Engineer: The target is an aryl-sulfate sulfotransferase from Alphaproteobacteria, possibly just one domain of it: MTIRKQSISIAGHRTSFSLEEPFLQALKLLAERRGMTLAALVRSVDTTRPQTTNLSSALRLVVLADLQQRCGERLGAPTESDIQPSGTRSGTSSSS

The starting design is an 85-residue minibinder: SNAEKLIRKEFRKLKKDTLNKIYEIFPKSKNSKDAKEMFELLIDKLYQLILRKLKGRSAKEIISKMKSVFDYLVEIFAEAKAANN

A model of the two together, with the target as the first chain:
Amino acid sequence: MTIRKQSISIAGHRTSFSLEEPFLQALKLLAERRGMTLAALVRSVDTTRPQTTNLSSALRLVVLADLQQRCGERLGAPTESDIQPSGTRSGTSSSS
Amino acid sequence: SNAEKLIRKEFRKLKKDTLNKIYEIFPKSKNSKDAKEMFELLIDKLYQLILRKLKGRSAKEIISKMKSVFDYLVEIFAEAKAANN
Repeated sequence: MTIRKQSISIAGHRTSFSLEEPFLQALKLLAERRGMTLAALVRSVDTTRPQTTNLSSALRLVVLADLQQRCGERLGAPTESDIQPSGTRSGTSSSS
Repeated sequence: SNAEKLIRKEFRKLKKDTLNKIYEIFPKSKNSKDAKEMFELLIDKLYQLILRKLKGRSAKEIISKMKSVFDYLVEIFAEAKAANN
């Protein structure tokens, strides 16, 4: 129901996007973690997105990827039972 | 297998519980088709990631990790809501 419409300037042009509140808040936190303003992050996404993907959709995908990455890092974090005394990382590098 | 059936059963329960917790944080999202689809997609992607990363682990370990990861997701959204206040 509540979609927040936002406008920013990119190279002197106004650009708007709409995100549901949870994803807008998550996007704001992502910008903070990257040490950049929300506007700068949105501009970066707008510049690199495929022409077939509107800005709002590209931003949702960026948030999804970030959340998946953060949760995935939690999943792969070492535990006390996963000890590597030689200092070698125990993360699995191969996929199947 | 019985392990795969157990994991899938627990996933369905945990997905429902996780969605309910997210909707407690963002009640208006319950009425947004787009938000619901995005939450469900995210949870489904995390489930597949867990299965891939923990391939060969016991059902008990996989289920425990699912609970931890989904609780962490809820914590992320709770932090996001609080930070905007």

Where do they meet?

Analyst: Binder helices 3 and 4 and nearby loops cover a largely helical target surface. It runs from P22 and F23 across L64, L67 and C71 to L75, bordered by the charged E20, E21, R60, R70 and R74. All structures and outcomes here come from computed predictions, with no lab measurement. Substitutions are always in the binder, and each variant is compared with the template, the best design so far.

Engineer: What does F26T+L46M do? Binder F26, in a loop, rests on target E21 and P22, and L46 in helix 3 meets target Q68 and C71.

Analyst: Predicted binding is much weaker. No reliable pose emerges, so the new contacts are unknown. Losing an aromatic ring against proline could matter, but either substitution may be responsible.

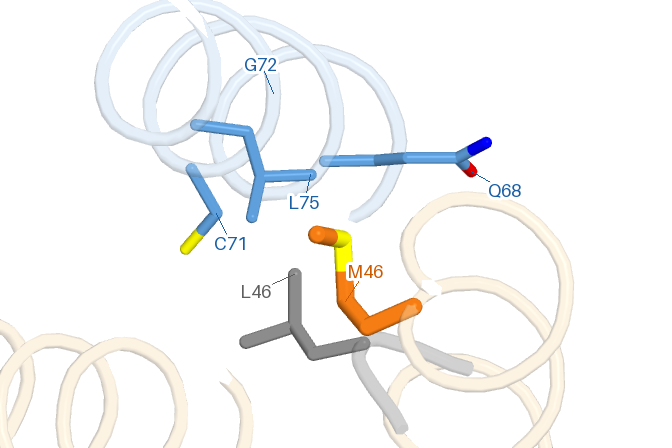
L46M beside target Q68, C71, G72 and L75, with the old side chain gray, the new one orange and target residues blue. In every panel, a dashed line is a polar contact in that particular model; the description keeps to bonds found in a majority of the models.

Engineer: And F26Y+Y72W? Binder Y72, in helix 4, lies against target R70, C71 and R74 and hydrogen-bonds to R70.

Analyst: The pair is predicted to be harmless, with no clear gain, so the template stays. Y26 keeps the phenylalanine's contacts. W72 loses the hydrogen bond but keeps the packing and reaches target L67. Both positions seem to tolerate another aromatic ring.

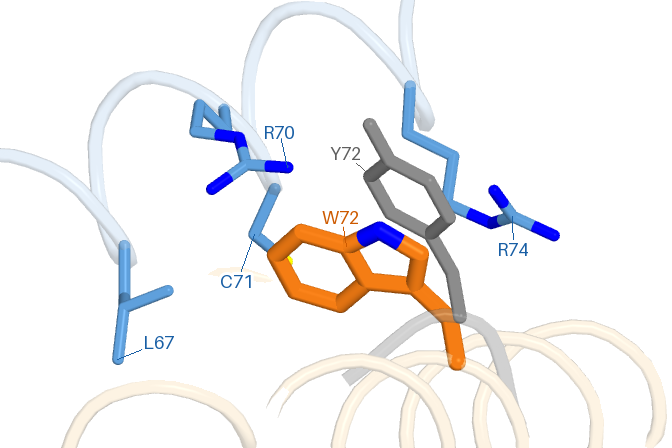
Y72W with target L67, R70, C71 and R74.

Engineer: Next is M38Q+L49Y, in helix 3. M38 packs against target F23, R60 and L64, while L49 only grazes target Q68, G72 and L75.

Analyst: This variant is predicted to bind worse. Y49 settles against target Q68 and G72, but Q38 lets go of L64. A polar amide may suit that greasy patch poorly, though the bulky tyrosine could also contribute.

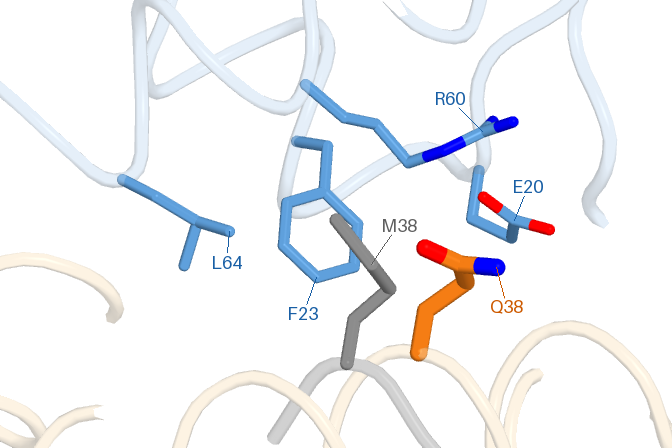
M38Q with target E20, F23, R60 and L64.

Engineer: What about F39Q+L73M? Binder F39 covers target P22 and F23, and L73 touches target C71.

Analyst: Together they are predicted to destabilize the complex. Q39 retains target F23 but loses P22, and M73 hardly reaches C71. Thinner nonpolar packing at both spots is a plausible cause.

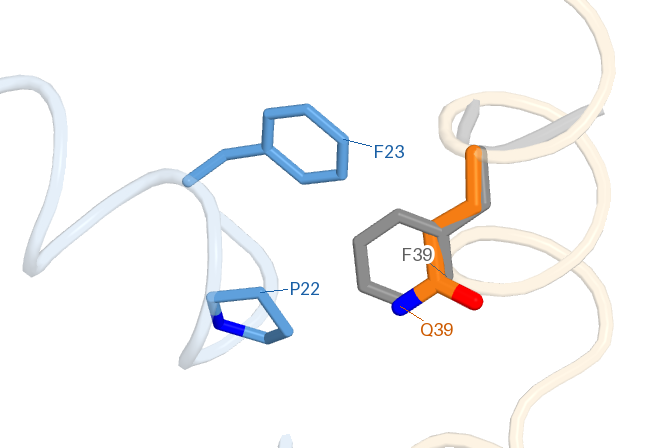
F39Q with target P22 and F23, the old binder overlaid on the new pose.

Engineer: How does L46Q+Y72W fare? It replaces the leucine on target Q68 and C71 and the tyrosine on target R70, C71 and R74.

Analyst: It is predicted to bind far worse. W72 keeps that packing, while Q46 touches only target C71, and binder L73 loses C71. Since Y72W was tolerated earlier, suspicion falls on the glutamine, which may be costly to bury beside cysteine.

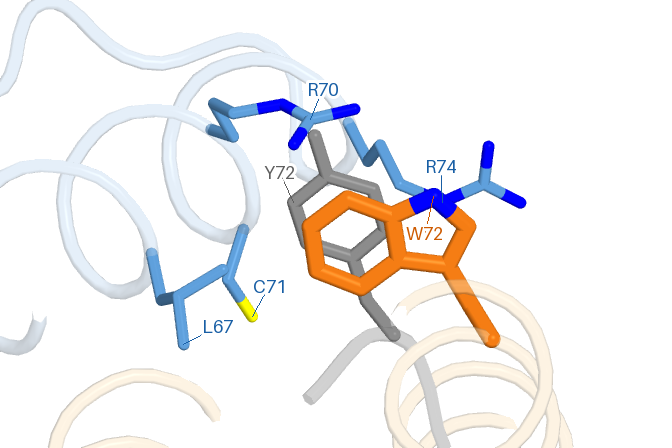
Y72W shown against target L67, R70, C71 and R74.

Engineer: Then F26N+L46Q, changing the ring on target E21 and P22 along with that same leucine?

Analyst: The pair is predicted to be very harmful, and the binder has no dependable placement. Amides probably substitute poorly for nonpolar side chains here, though their separate effects are unknown.

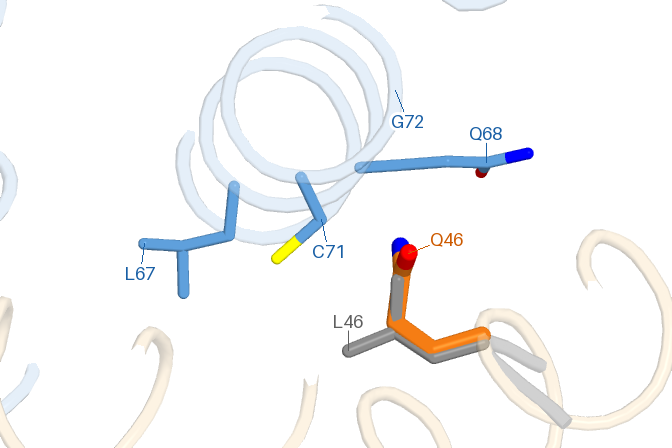
L46Q with target L67, Q68, C71 and G72.

Engineer: Consider L41D+K45N in helix 3. L41 leans on target L64, and K45 on target Q68.

Analyst: Predicted binding is about the same, and the template is unchanged. D41 makes no lasting contact, N45 hydrogen-bonds to target Q68, and binder D34 gains a salt bridge with target R60. Either the leucine matters little or the polar gains offset its loss.

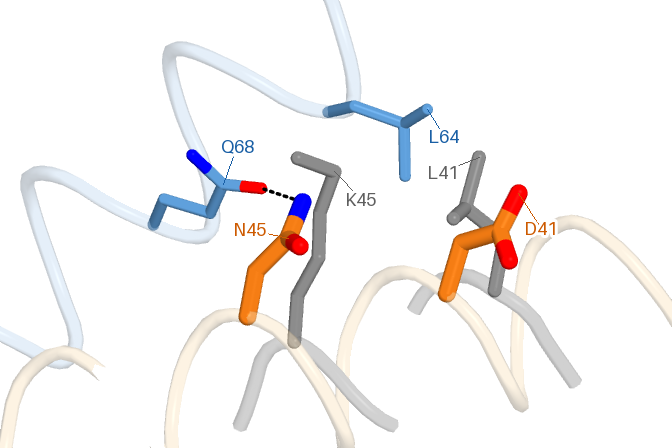
K45N and L41D with target L64 and Q68.

Engineer: What happens with D34S+Y72F? Binder D34, in helix 3, sits near the likewise negative target E20, and Y72 has its hydrogen bond to target R70.

Analyst: Predicted binding is stronger, and this becomes the template. S34 hydrogen-bonds to target E20, while F72 still packs on target R70, C71 and R74. Relief of charge repulsion is a likely contributor, and the tyrosine hydroxyl looks dispensable, but neither substitution is isolated.

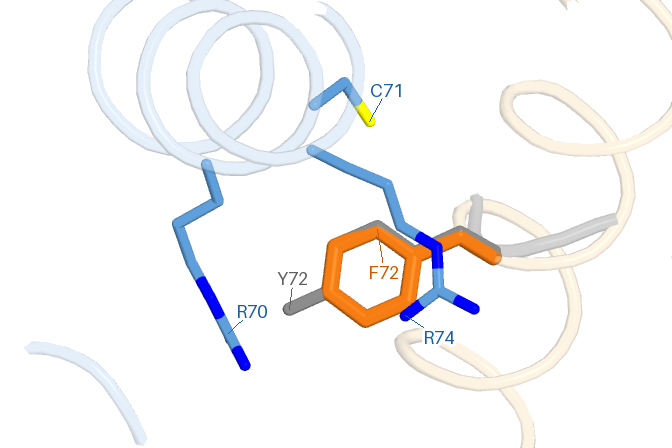
Y72F with target R70, C71 and R74.

Engineer: From there, M38A+F72K? M38 is the methionine by target F23 and R60, and F72 is the ring just introduced.

Analyst: The complex is predicted to be destabilized. A38 reaches only target F23. K72 stops packing on target R70 and brings positive charge near both R70 and R74. Repulsion and lost packing probably outweigh a new salt bridge from binder E75 to target R74.

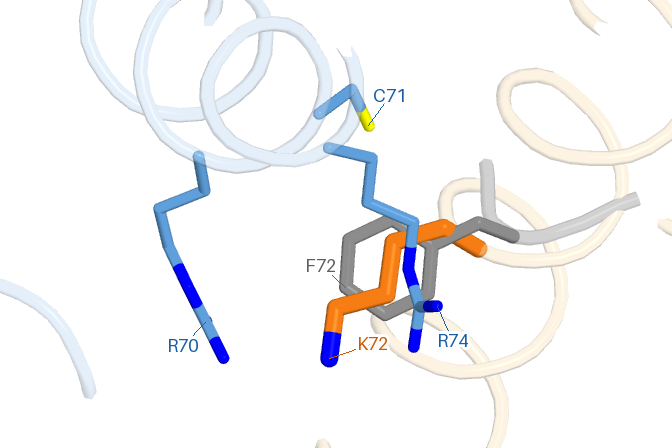
F72K with target R70, C71 and R74.

Engineer: And L46I+L49M? In this template L46 contacts target C71, and L49 just brushes target Q68, G72 and L75.

Analyst: They are predicted to stabilize the complex, and both are carried forward. I46 holds target C71, M49 now lies on C71 and G72, and binder E79 picks up target L29. Flexible methionine may fit the shallow surface that glycine leaves, though the credit belongs to the pair.

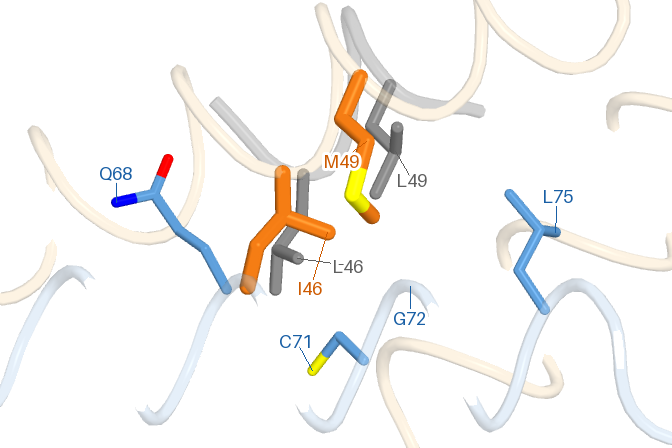
L49M and L46I with target Q68, C71, G72 and L75.

Engineer: How about K28S+V69Y? Binder K28, in helix 2, touches target T2, and V69 in helix 4 sits against target C71 and L75.

Analyst: Predicted binding is far weaker. S28 scarcely meets the target. Y69 hydrogen-bonds to the backbone of target R74 and L75 but leaves C71, while binder L54 and K65 lose L75. The large ring may disrupt a snug cluster despite its new bonds, though K28S could share the blame.

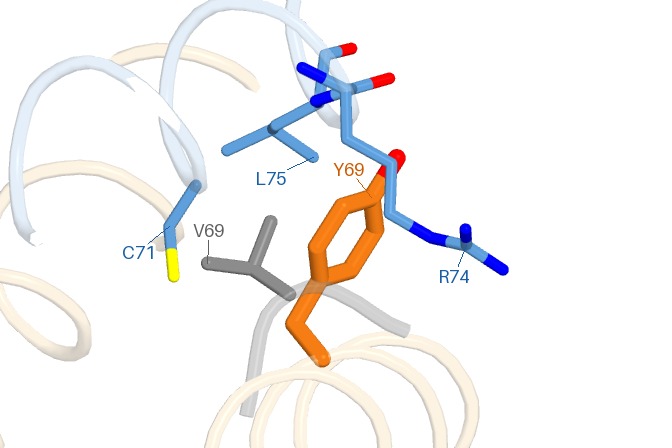
V69Y with target C71, R74 and L75.

Engineer: Next, I46E+F72M. Both old residues touch target C71, and F72 also spans target R70 and R74.

Analyst: This is predicted to destabilize the complex severely. E46 trades target C71 for Q68, M72 loses target R70, and binder M49 also comes off C71. A carboxylate probably suits this nonpolar patch badly, and methionine lacks a flat face for the arginines.

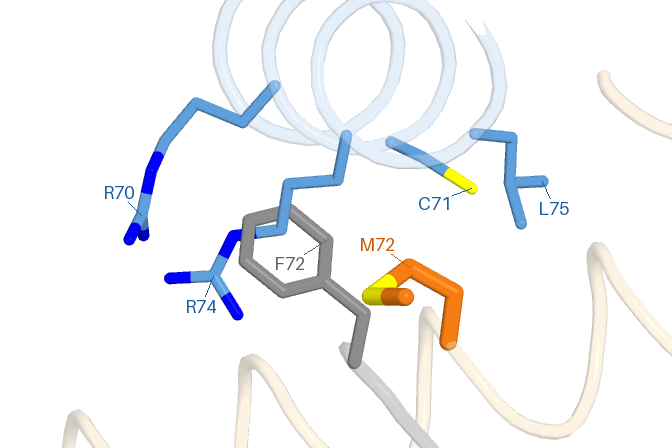
F72M with target R70, C71, R74 and L75.

Engineer: What of L42I+A83L? Binder L42, in helix 3, packs on target L64 and L67, while A83, in the end loop, has no stable contact.

Analyst: This variant is predicted to bind better and takes over as the template. I42 adds target F23 to those leucines. L83 rests on target K28 and L29, and its backbone hydrogen-bonds to target Q25, as does that of binder A80. Some contacts elsewhere drop away, but a better-filled center, a wider edge or both may more than compensate.

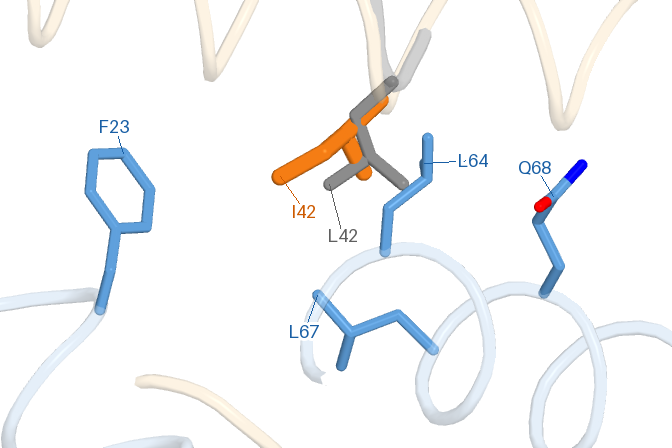
L42I with target F23, L64, L67 and Q68.

Engineer: Now F26I+S34W? F26 currently covers target E21, P22 and Q25, and S34 touches target I3 and hydrogen-bonds to target E20.

Analyst: Predicted binding is much weaker, and the pose shifts. I26 keeps only target P22, and binder F39 loses that proline. W34 still bonds to target E20 and packs on E20 and R60. The missing ring at 26 or the added bulk at 34 could be unseating the binder.

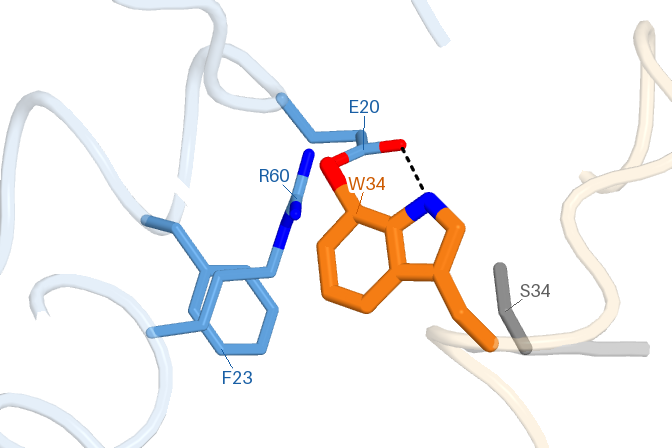
S34W with target E20, F23 and R60, the old binder overlaid on the new pose.

Engineer: And I50R+F77Y? Binder I50 touches target L75, and F77 in helix 4 nestles among target P22, F23 and L67.

Analyst: The combination is predicted to be harmful. R50 hardly meets target L75, and Y77 retains only target L67. Each puts a polar group by a nonpolar surface, and even a hydroxyl may be too much for a close-fitting pocket.

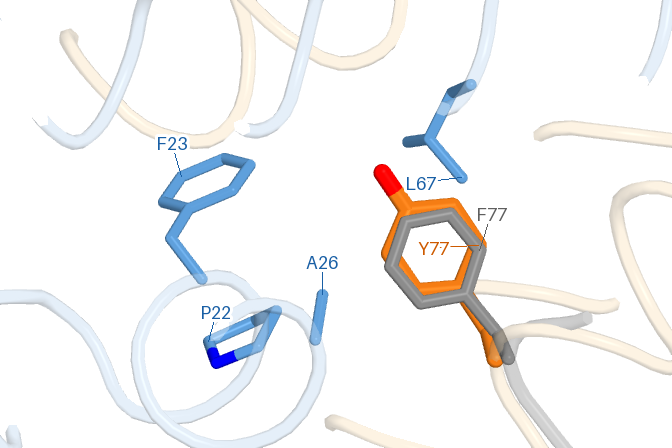
F77Y with target P22, F23, A26 and L67.

Engineer: What does S29E+M49H give? Binder S29, in helix 2, skims target P22, and M49 lies on target C71 and G72.

Analyst: It is predicted to bind worse. E29 hydrogen-bonds to target T2 and packs on T2 and P22, but approaches the negative E21. H49 makes only glancing contacts. Repulsion and lost cover over target C71 are both plausible causes.

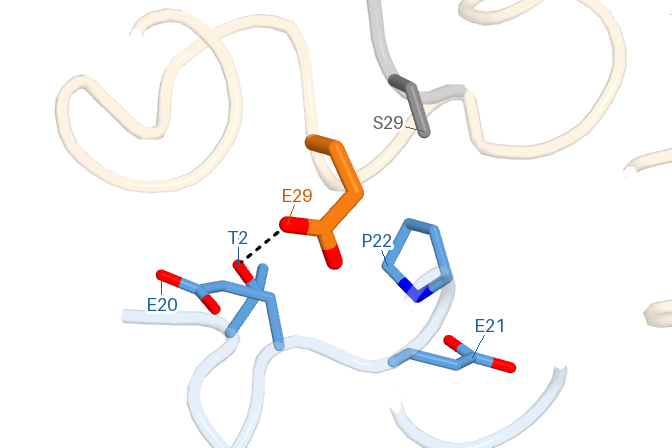
S29E with target T2, E20, E21 and P22.

Engineer: How about A35R+L41A in helix 3? A35 sits against target E20, and L41 now only grazes target L64.

Analyst: Predicted binding is weaker. R35 contacts target P22 and forms no salt bridge with E20, A41 has no steady partner, and binder F77 loses target F23. Position 41 tolerated aspartate earlier, so crowding by the arginine is the likelier explanation.

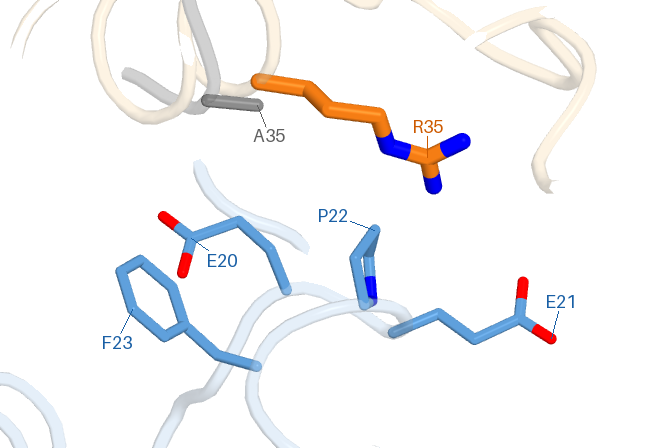
A35R with target E20, E21, P22 and F23.

Engineer: And L41Q+I76V? That changes the same leucine near target L64, plus helix 4's I76, which packs on target L67 and R70.

Analyst: The pair is predicted to be neutral, so the template stands. Q41 packs on target L64, while V76 only brushes target L29, L67 and R70. The gain and loss may cancel, or both may be minor.

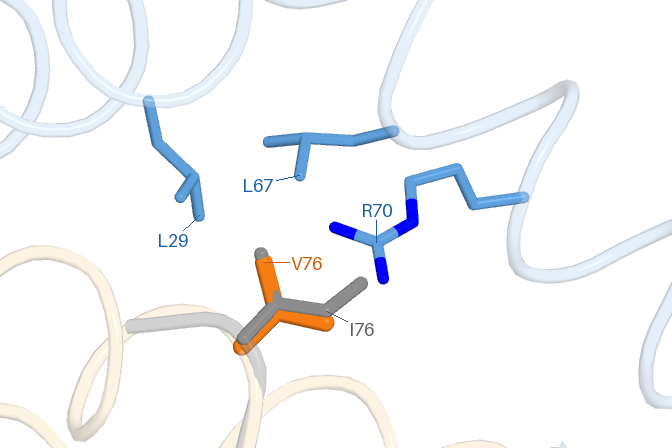
I76V with target L29, L67 and R70.

Engineer: Which design comes out best overall?

Analyst: The one carrying D34S+L42I+L46I+L49M+Y72F+A83L, which is predicted to bind far better than the start, with a confidently modelled interface: SNAEKLIRKEFRKLKKDTLNKIYEIFPKSKNSKSAKEMFELIIDKIYQMILRKLKGRSAKEIISKMKSVFDFLVEIFAEAKALNN

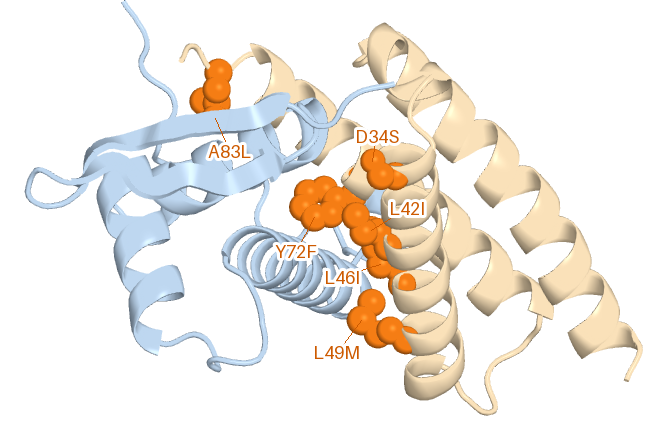
The whole final complex, with the target pale blue, the binder pale orange and side chains that differ from the start as orange spheres.

Engineer: So what does this target want from a binder?

Analyst: The predictions favor a continuous nonpolar face with well-matched shapes, although paired substitutions leave individual contributions uncertain. Around target P22 and F23, they favor aromatic rings at binder 26, 39 and 77, methionine at 38, and isoleucine at 42, which also reaches target L64 and L67. Around target C71 and L75, they favor aliphatic side chains: binder I46, M49, I50, V69 and L73.

At the edges, they favor an aromatic ring at binder 72 against target R70 and R74, small uncharged residues at 34 and 35 beside target E20, and leucine at 83 on target K28 and L29. Binder 41, 45 and 76 appear more forgiving.

They disfavor polar or charged groups in the nonpolar face, especially at binder 46, like charges near target E20, E21 or the arginines, and bulk at binder 34, 35 or 69. Extra hydrogen bonds do not appear to make up for disrupted packing.